User: A valine on a strand of the target, a DUF306 domain-containing protein from Flavobacteriales, sits where this minibinder's strand and helices meet. How do the two proteins fit together?

Target: MPDKNPSIQRQWMLVSLDGFSRDQLIAHKAEINLTGKMEKGKIQGSAYMGCNQMSFTSEFKNGGTLKISKGVSTMKACQDMHLETSFQKEFETMTKYTVEGHFLTLSDDQGNTMKFVAADWD

Starting binder: GPPPPTVRPMFNDDGGGDDAEDDEELLDTLENFMEDLRRDHPDDAVVLLPILLEWAERVKARIAAAAQ

Backbone model:
Amino acid sequence: MPDKNPSIQRQWMLVSLDGFSRDQLIAHKAEINLTGKMEKGKIQGSAYMGCNQMSFTSEFKNGGTLKISKGVSTMKACQDMHLETSFQKEFETMTKYTVEGHFLTLSDDQGNTMKFVAADWD
Amino acid sequence: GPPPPTVRPMFNDDGGGDDAEDDEELLDTLENFMEDLRRDHPDDAVVLLPILLEWAERVKARIAAAAQ
């Protein structure tokens, strides 16, 4: 029974999402954090896209399959929520992942992707 | 005064625990969310923890009912 996955359980800064420039992602401090505990192959994760704090359960299966389930978010109103709204919509539909060194890529069945770089890369 | 902050499901899926695995995952997410709020957003935690604890207790009751 695996109880950790070090290549995945890192803090990940969002560096690519369709419709948003890199400068927009940096300005929002867009990230997911997968350093939470892992039980029964499921990692407790969190996300921040500039406004609300979000939490979710995720499973990164051998073979590159990803399941994102049951998420909770605060409900604050901020001036620019376009990134957060787009992230939430696309994140729940992601079904595949790859990790290559310090890069994590999520993708759906439609070819949409989200790309991250590990925050602890130096 | 202004309305208190609140919380919601992150994804527009089914509206909650229609099986035990979904409720187990929701409970884990809620517990982790409360821990993260206490650590990183203590002012939000003061307002939101009573709401989140009540939600978690309802989920626990659903899990217990389903296990009979």

Expert: Nothing here is measured: the structures and all effects on binding are computed predictions. That valine is V72, contacted by the binder's M10, T29, L30, F33 and W55. Binder residues T6, R8 and M10 form backbone hydrogen bonds with the target's M75, S73 and G71, while acidic residues on the binder's first helix face target K42 and K70. This binder is the reference until a design improves on it.

User: In the first helix, F33 lies against target Q53, S55, V72, S73 and T74. What does F to W at position 33 do?

Expert: Predicted affinity falls. The design has no reliable placement on the target, perhaps because the larger ring does not fit.

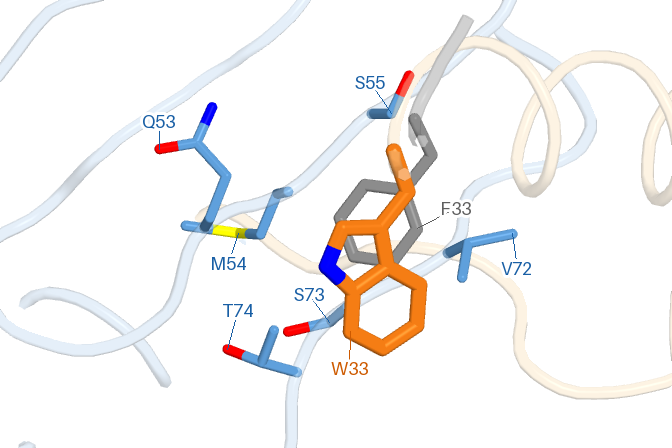
F to W at position 33, overlaid on the reference pose near target Q53, S55 and V72, with the old side chain gray, the new one orange and target residues blue. Only one of the repeated predictions is pictured each time, with dashes for its possible hydrogen bonds; the text goes by what most predictions agree on, which may be fewer bonds.

User: Nearby, L30 touches target V72. What about L to I at position 30?

Expert: Predicted affinity is lower, and the bound arrangement is uncertain. Isoleucine branches close to the backbone, which may suit this helical position less well.

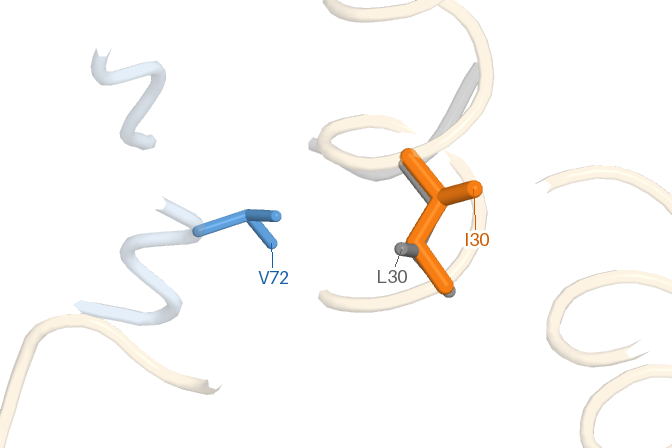
L to I at position 30, beside target V72.

User: On the binder's strand, M10 contacts target M54, G71, V72, F87, Q88 and F91. How does M to I at position 10 fare?

Expert: Predicted affinity rises sharply, making this the reference. I10 keeps the backbone bond to target G71 and packs against M54, V72 and now S73, giving up F87, Q88 and F91. Binder F11 gains contact with target F56 and a backbone bond to K70. Isoleucine favors extended backbones, so it may steady the strand pairing.

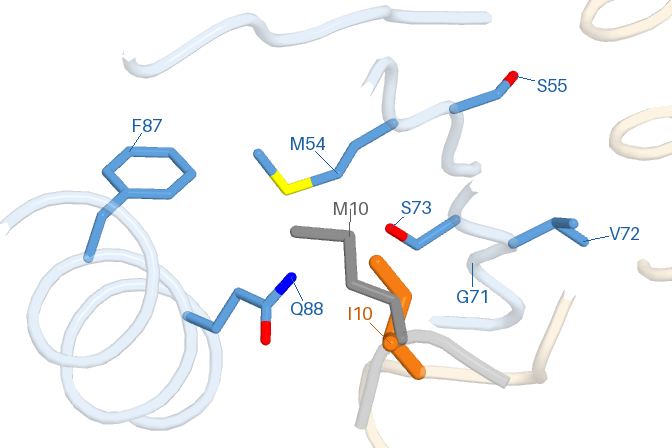
M to I at position 10, among target M54, G71, V72, S73, F87 and Q88.

User: On that strand, R8 pairs with target S73, rests against M75 and hydrogen-bonds to Q88. And R to W at position 8?

Expert: The predicted effect is strongly negative, with no dependable pose. Tryptophan probably cannot reproduce arginine's flexible reach and polar tip.

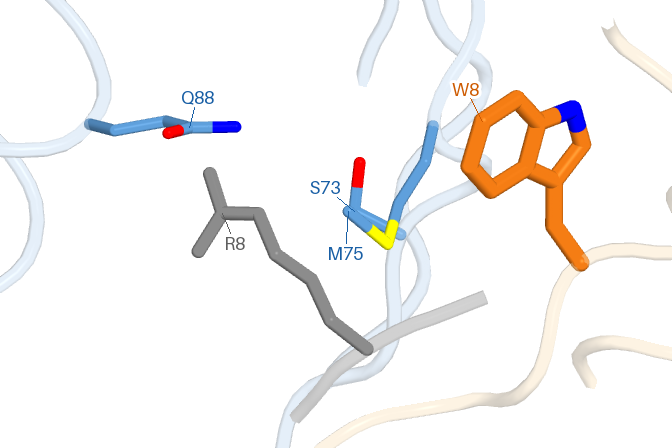
R to W at position 8, overlaid on the reference pose near target S73, M75 and Q88.

User: In the first helix, D22 touches target K70. What comes of D to W at position 22?

Expert: Predicted affinity is much lower. W22 still touches that lysine, so the cost may come from added bulk or the loss of a complementary negative charge.

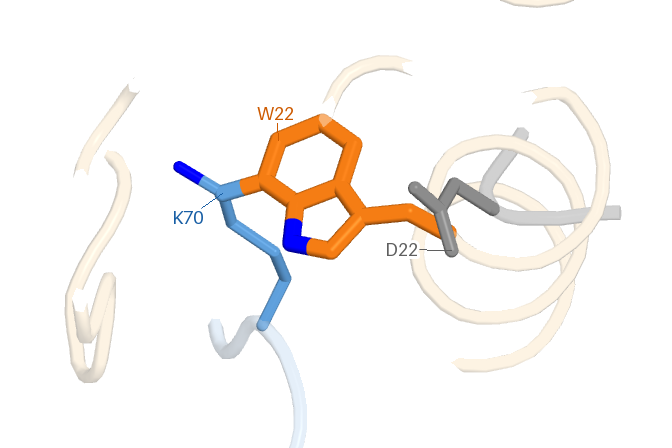
D to W at position 22, beside target K70.

User: Farther along, D36 only grazes target S46 and Q53. What about D to G at position 36?

Expert: Predicted affinity is about the same, and the reference stays. G36 makes no lasting target contact, and the aspartate probably contributes little.

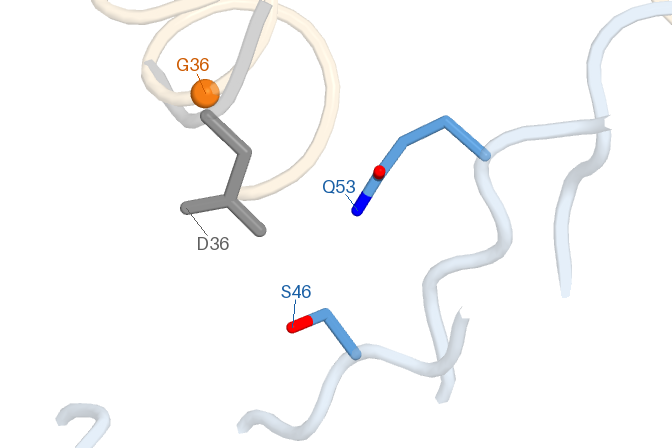
D to G at position 36, near target S46 and Q53.

User: Back at the binder's ring over target S55 and V72, what does F to D at position 33 do?

Expert: Predicted affinity falls steeply, and no clear pose emerges. A short, charged side chain is probably a poor cover for the target's valine.

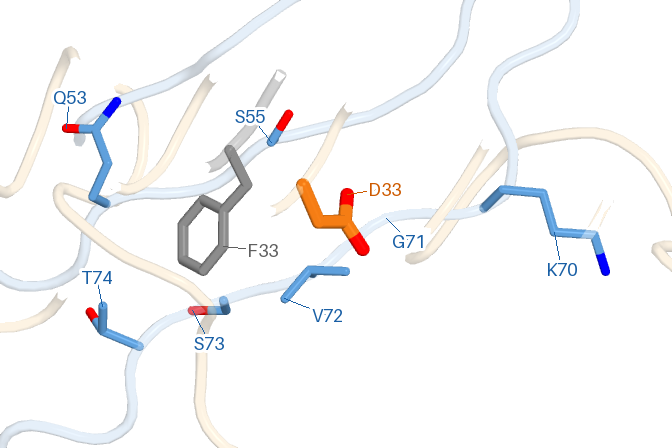
F to D at position 33, overlaid on the reference pose near target Q53, S55, V72 and T74.

User: In the reference, helix residue E21 just brushes target K42. How about E to W at position 21?

Expert: The predicted effect is strongly negative, and the binder's placement becomes uncertain. Lost charge attraction may matter, but so slight a contact does not explain the size of the effect.

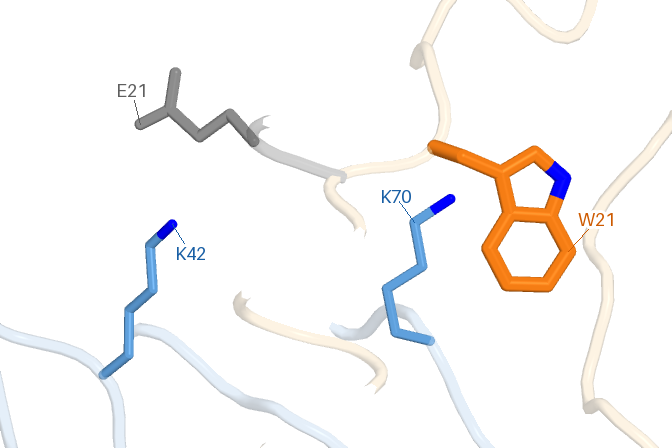
E to W at position 21, overlaid on the reference pose near target K42 and K70.

User: From the same helix, T29 nestles among target S55, F56, K70, G71 and V72, hydrogen-bonding to T57 and the K70 backbone. What follows from T to I at position 29?

Expert: Predicted affinity is far lower. I29 retains most of the packing but has no hydroxyl for those bonds, a likely cause. Binder F11 and E25 also lose packing against target S69 and K42, respectively, though binder H41 gains contact with target Y48.

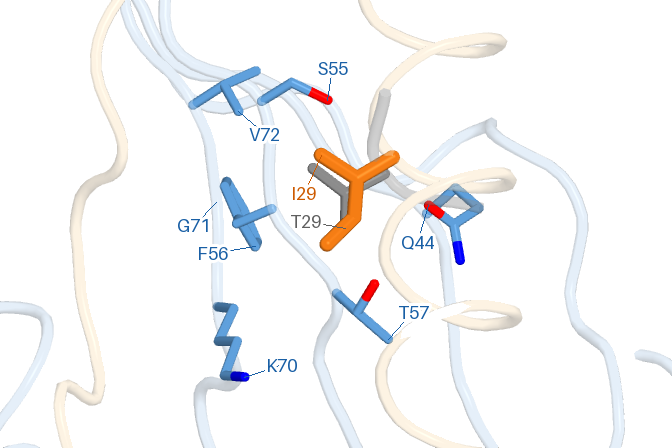
T to I at position 29, among target S55, T57, K70 and V72.

User: A turn away, E25 touches target K42 and K70, with a salt bridge to K42 and a hydrogen bond to S69. And E to D at position 25?

Expert: Predicted affinity is higher, so this design, which also carries I10, becomes the reference. D25 keeps the salt bridge and trades the bond to target S69 for packing and a backbone hydrogen bond with T57. Binder E21 also forms a salt bridge with target K42. The shorter acid may let the helix settle more snugly.

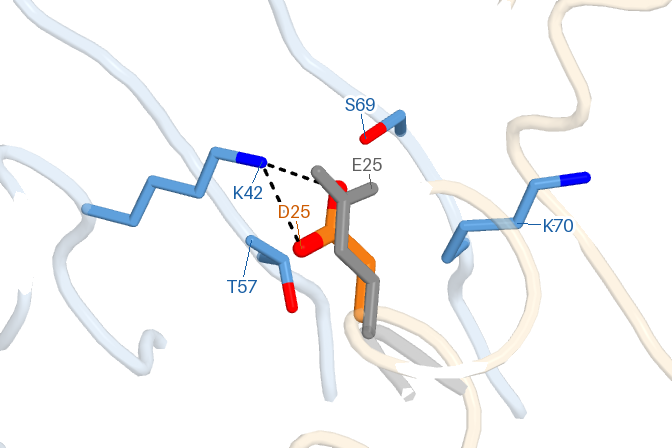
E to D at position 25, near target K42, T57, S69 and K70.

User: Binder T29 now bonds to the backbone of target T57 too. What does T to V at position 29 do?

Expert: Predicted affinity falls. V29 packs in much the same place without the hydrogen bonds, and binder D25 loses its hold on target T57. Valine is close to threonine in shape, which suggests that the hydroxyl itself matters.

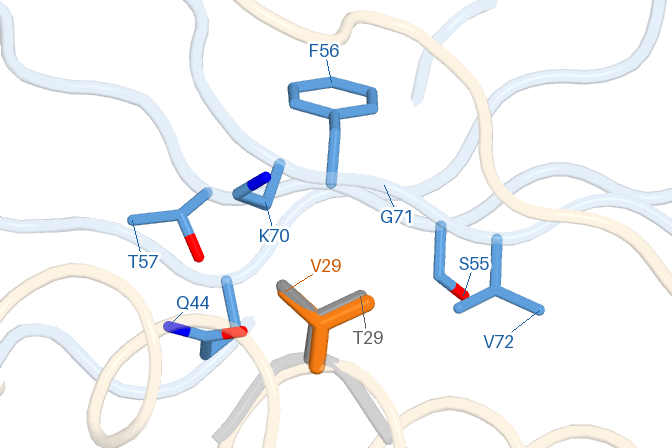
T to V at position 29, among target S55, F56, T57 and V72.

User: Binder D22 still lies against target K70. What about D to E at position 22?

Expert: The predicted effect is neutral, so the reference keeps D22. E22 touches the same lysine. Either acid seems to serve here, unlike tryptophan.

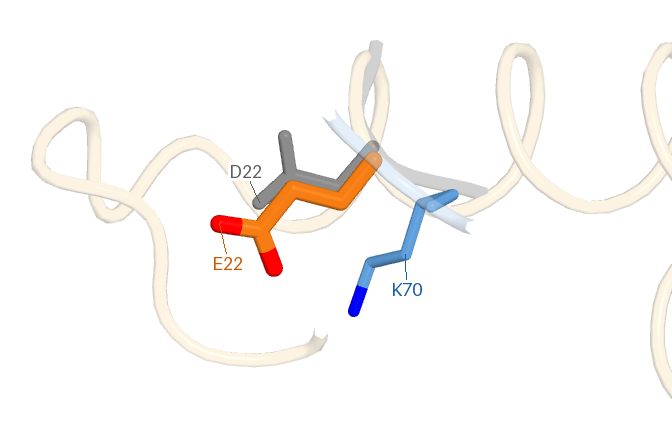
D to E at position 22, beside target K70.

User: Strand residue I10 contacts target M54, G71, V72 and S73. How does I to E at position 10 fare?

Expert: Predicted affinity falls a long way, with no trustworthy pose. Burying a charge against the target's methionine and valine is probably costly.

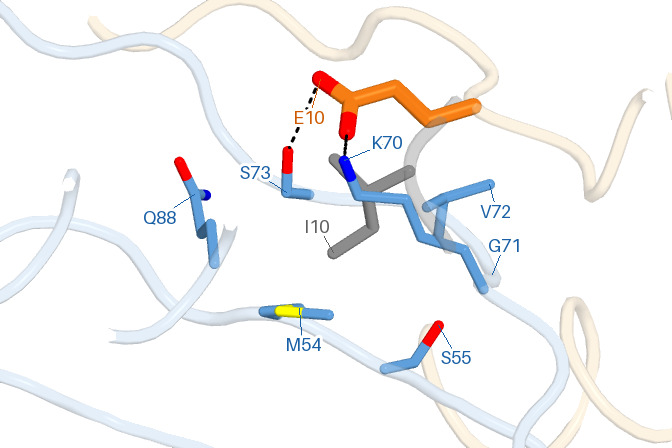
I to E at position 10, among target M54, G71, V72 and S73.

User: Its neighbor P9 lightly touches target G71 and V72. What happens with P to E at position 9?

Expert: Predicted affinity is much lower. E9 has no persistent target contact, the binder shifts, and its L26 loses contact with target K70. Proline's rigidity may hold the strand in a shape suited to pairing.

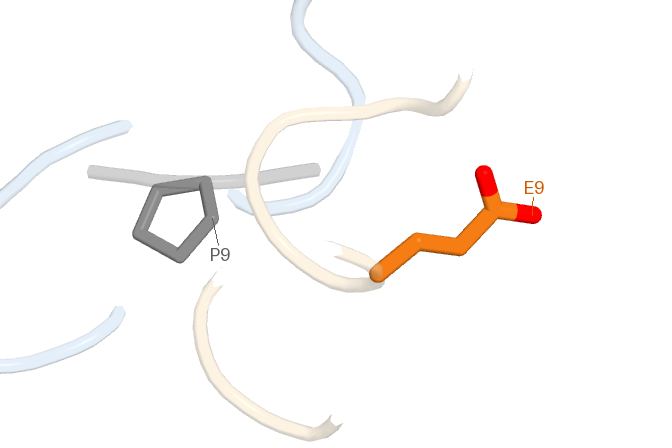
P to E at position 9, with the old binder overlaid on the new pose.

User: Binder F33 now covers target Q53, S55, V72 and T74. And F to M at position 33?

Expert: The predicted effect is strongly negative, leaving the pose unresolved. Taken with the tryptophan and aspartate designs, this suggests that the surface suits phenylalanine's size and flat shape, beyond its nonpolar character.

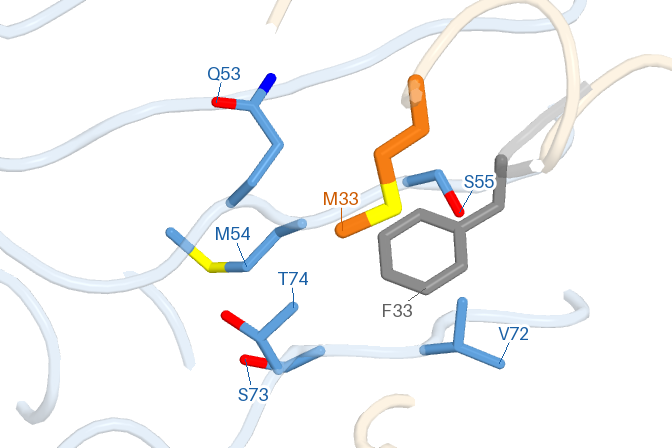
F to M at position 33, near target Q53, S55, V72 and T74.

User: In the binder's loop, N12 skims target K70. What does N to E at position 12 do?

Expert: Predicted affinity is essentially unchanged, and the substitution is not kept. E12 only grazes target E92, so neither side chain seems to contribute much.

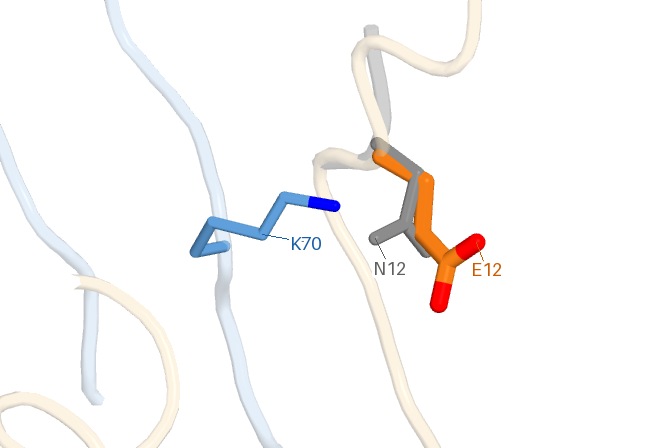
N to E at position 12, near target K70.

User: Which design is best overall?

Expert: The one combining M to I at position 10 with E to D at position 25. Its predicted affinity is far higher than the starting binder's, and its interface is modelled with confidence.

Final binder: GPPPPTVRPIFNDDGGGDDAEDDEDLLDTLENFMEDLRRDHPDDAVVLLPILLEWAERVKARIAAAAQ

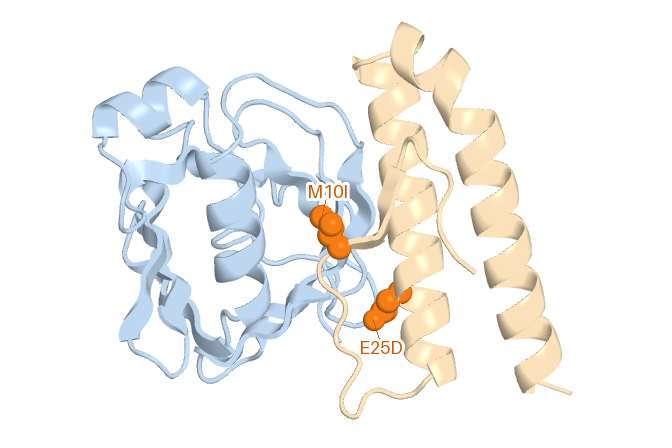
The final complex, with the target pale blue, the binder pale orange and the substituted side chains I10 and D25 as orange spheres.

User: What does this target want from a binder?

Expert: The predictions favor an extended segment that pairs its backbone with target K70, G71, S73 and M75. Along it, they prefer binder R8 reaching target Q88, a rigid P9 and a branched, nonpolar I10 against target M54 and V72. Binder F11 lies against target F56, I68 and F91, though no substitution tests it.

On the binder's helix, they favor T29 with its hydroxyl, the ring of F33 over target S55 and V72, and leucine over isoleucine at position 30. Acids at binder positions 21, 22 and 25 complement target K42 and K70, with aspartate preferred at 25. Binder positions 12 and 36 tolerate the substitutions tried.

The predictions disfavor tryptophan at binder positions 8, 21, 22 and 33, glutamate at 9 or 10, aspartate or methionine at 33, and nonpolar replacements for T29.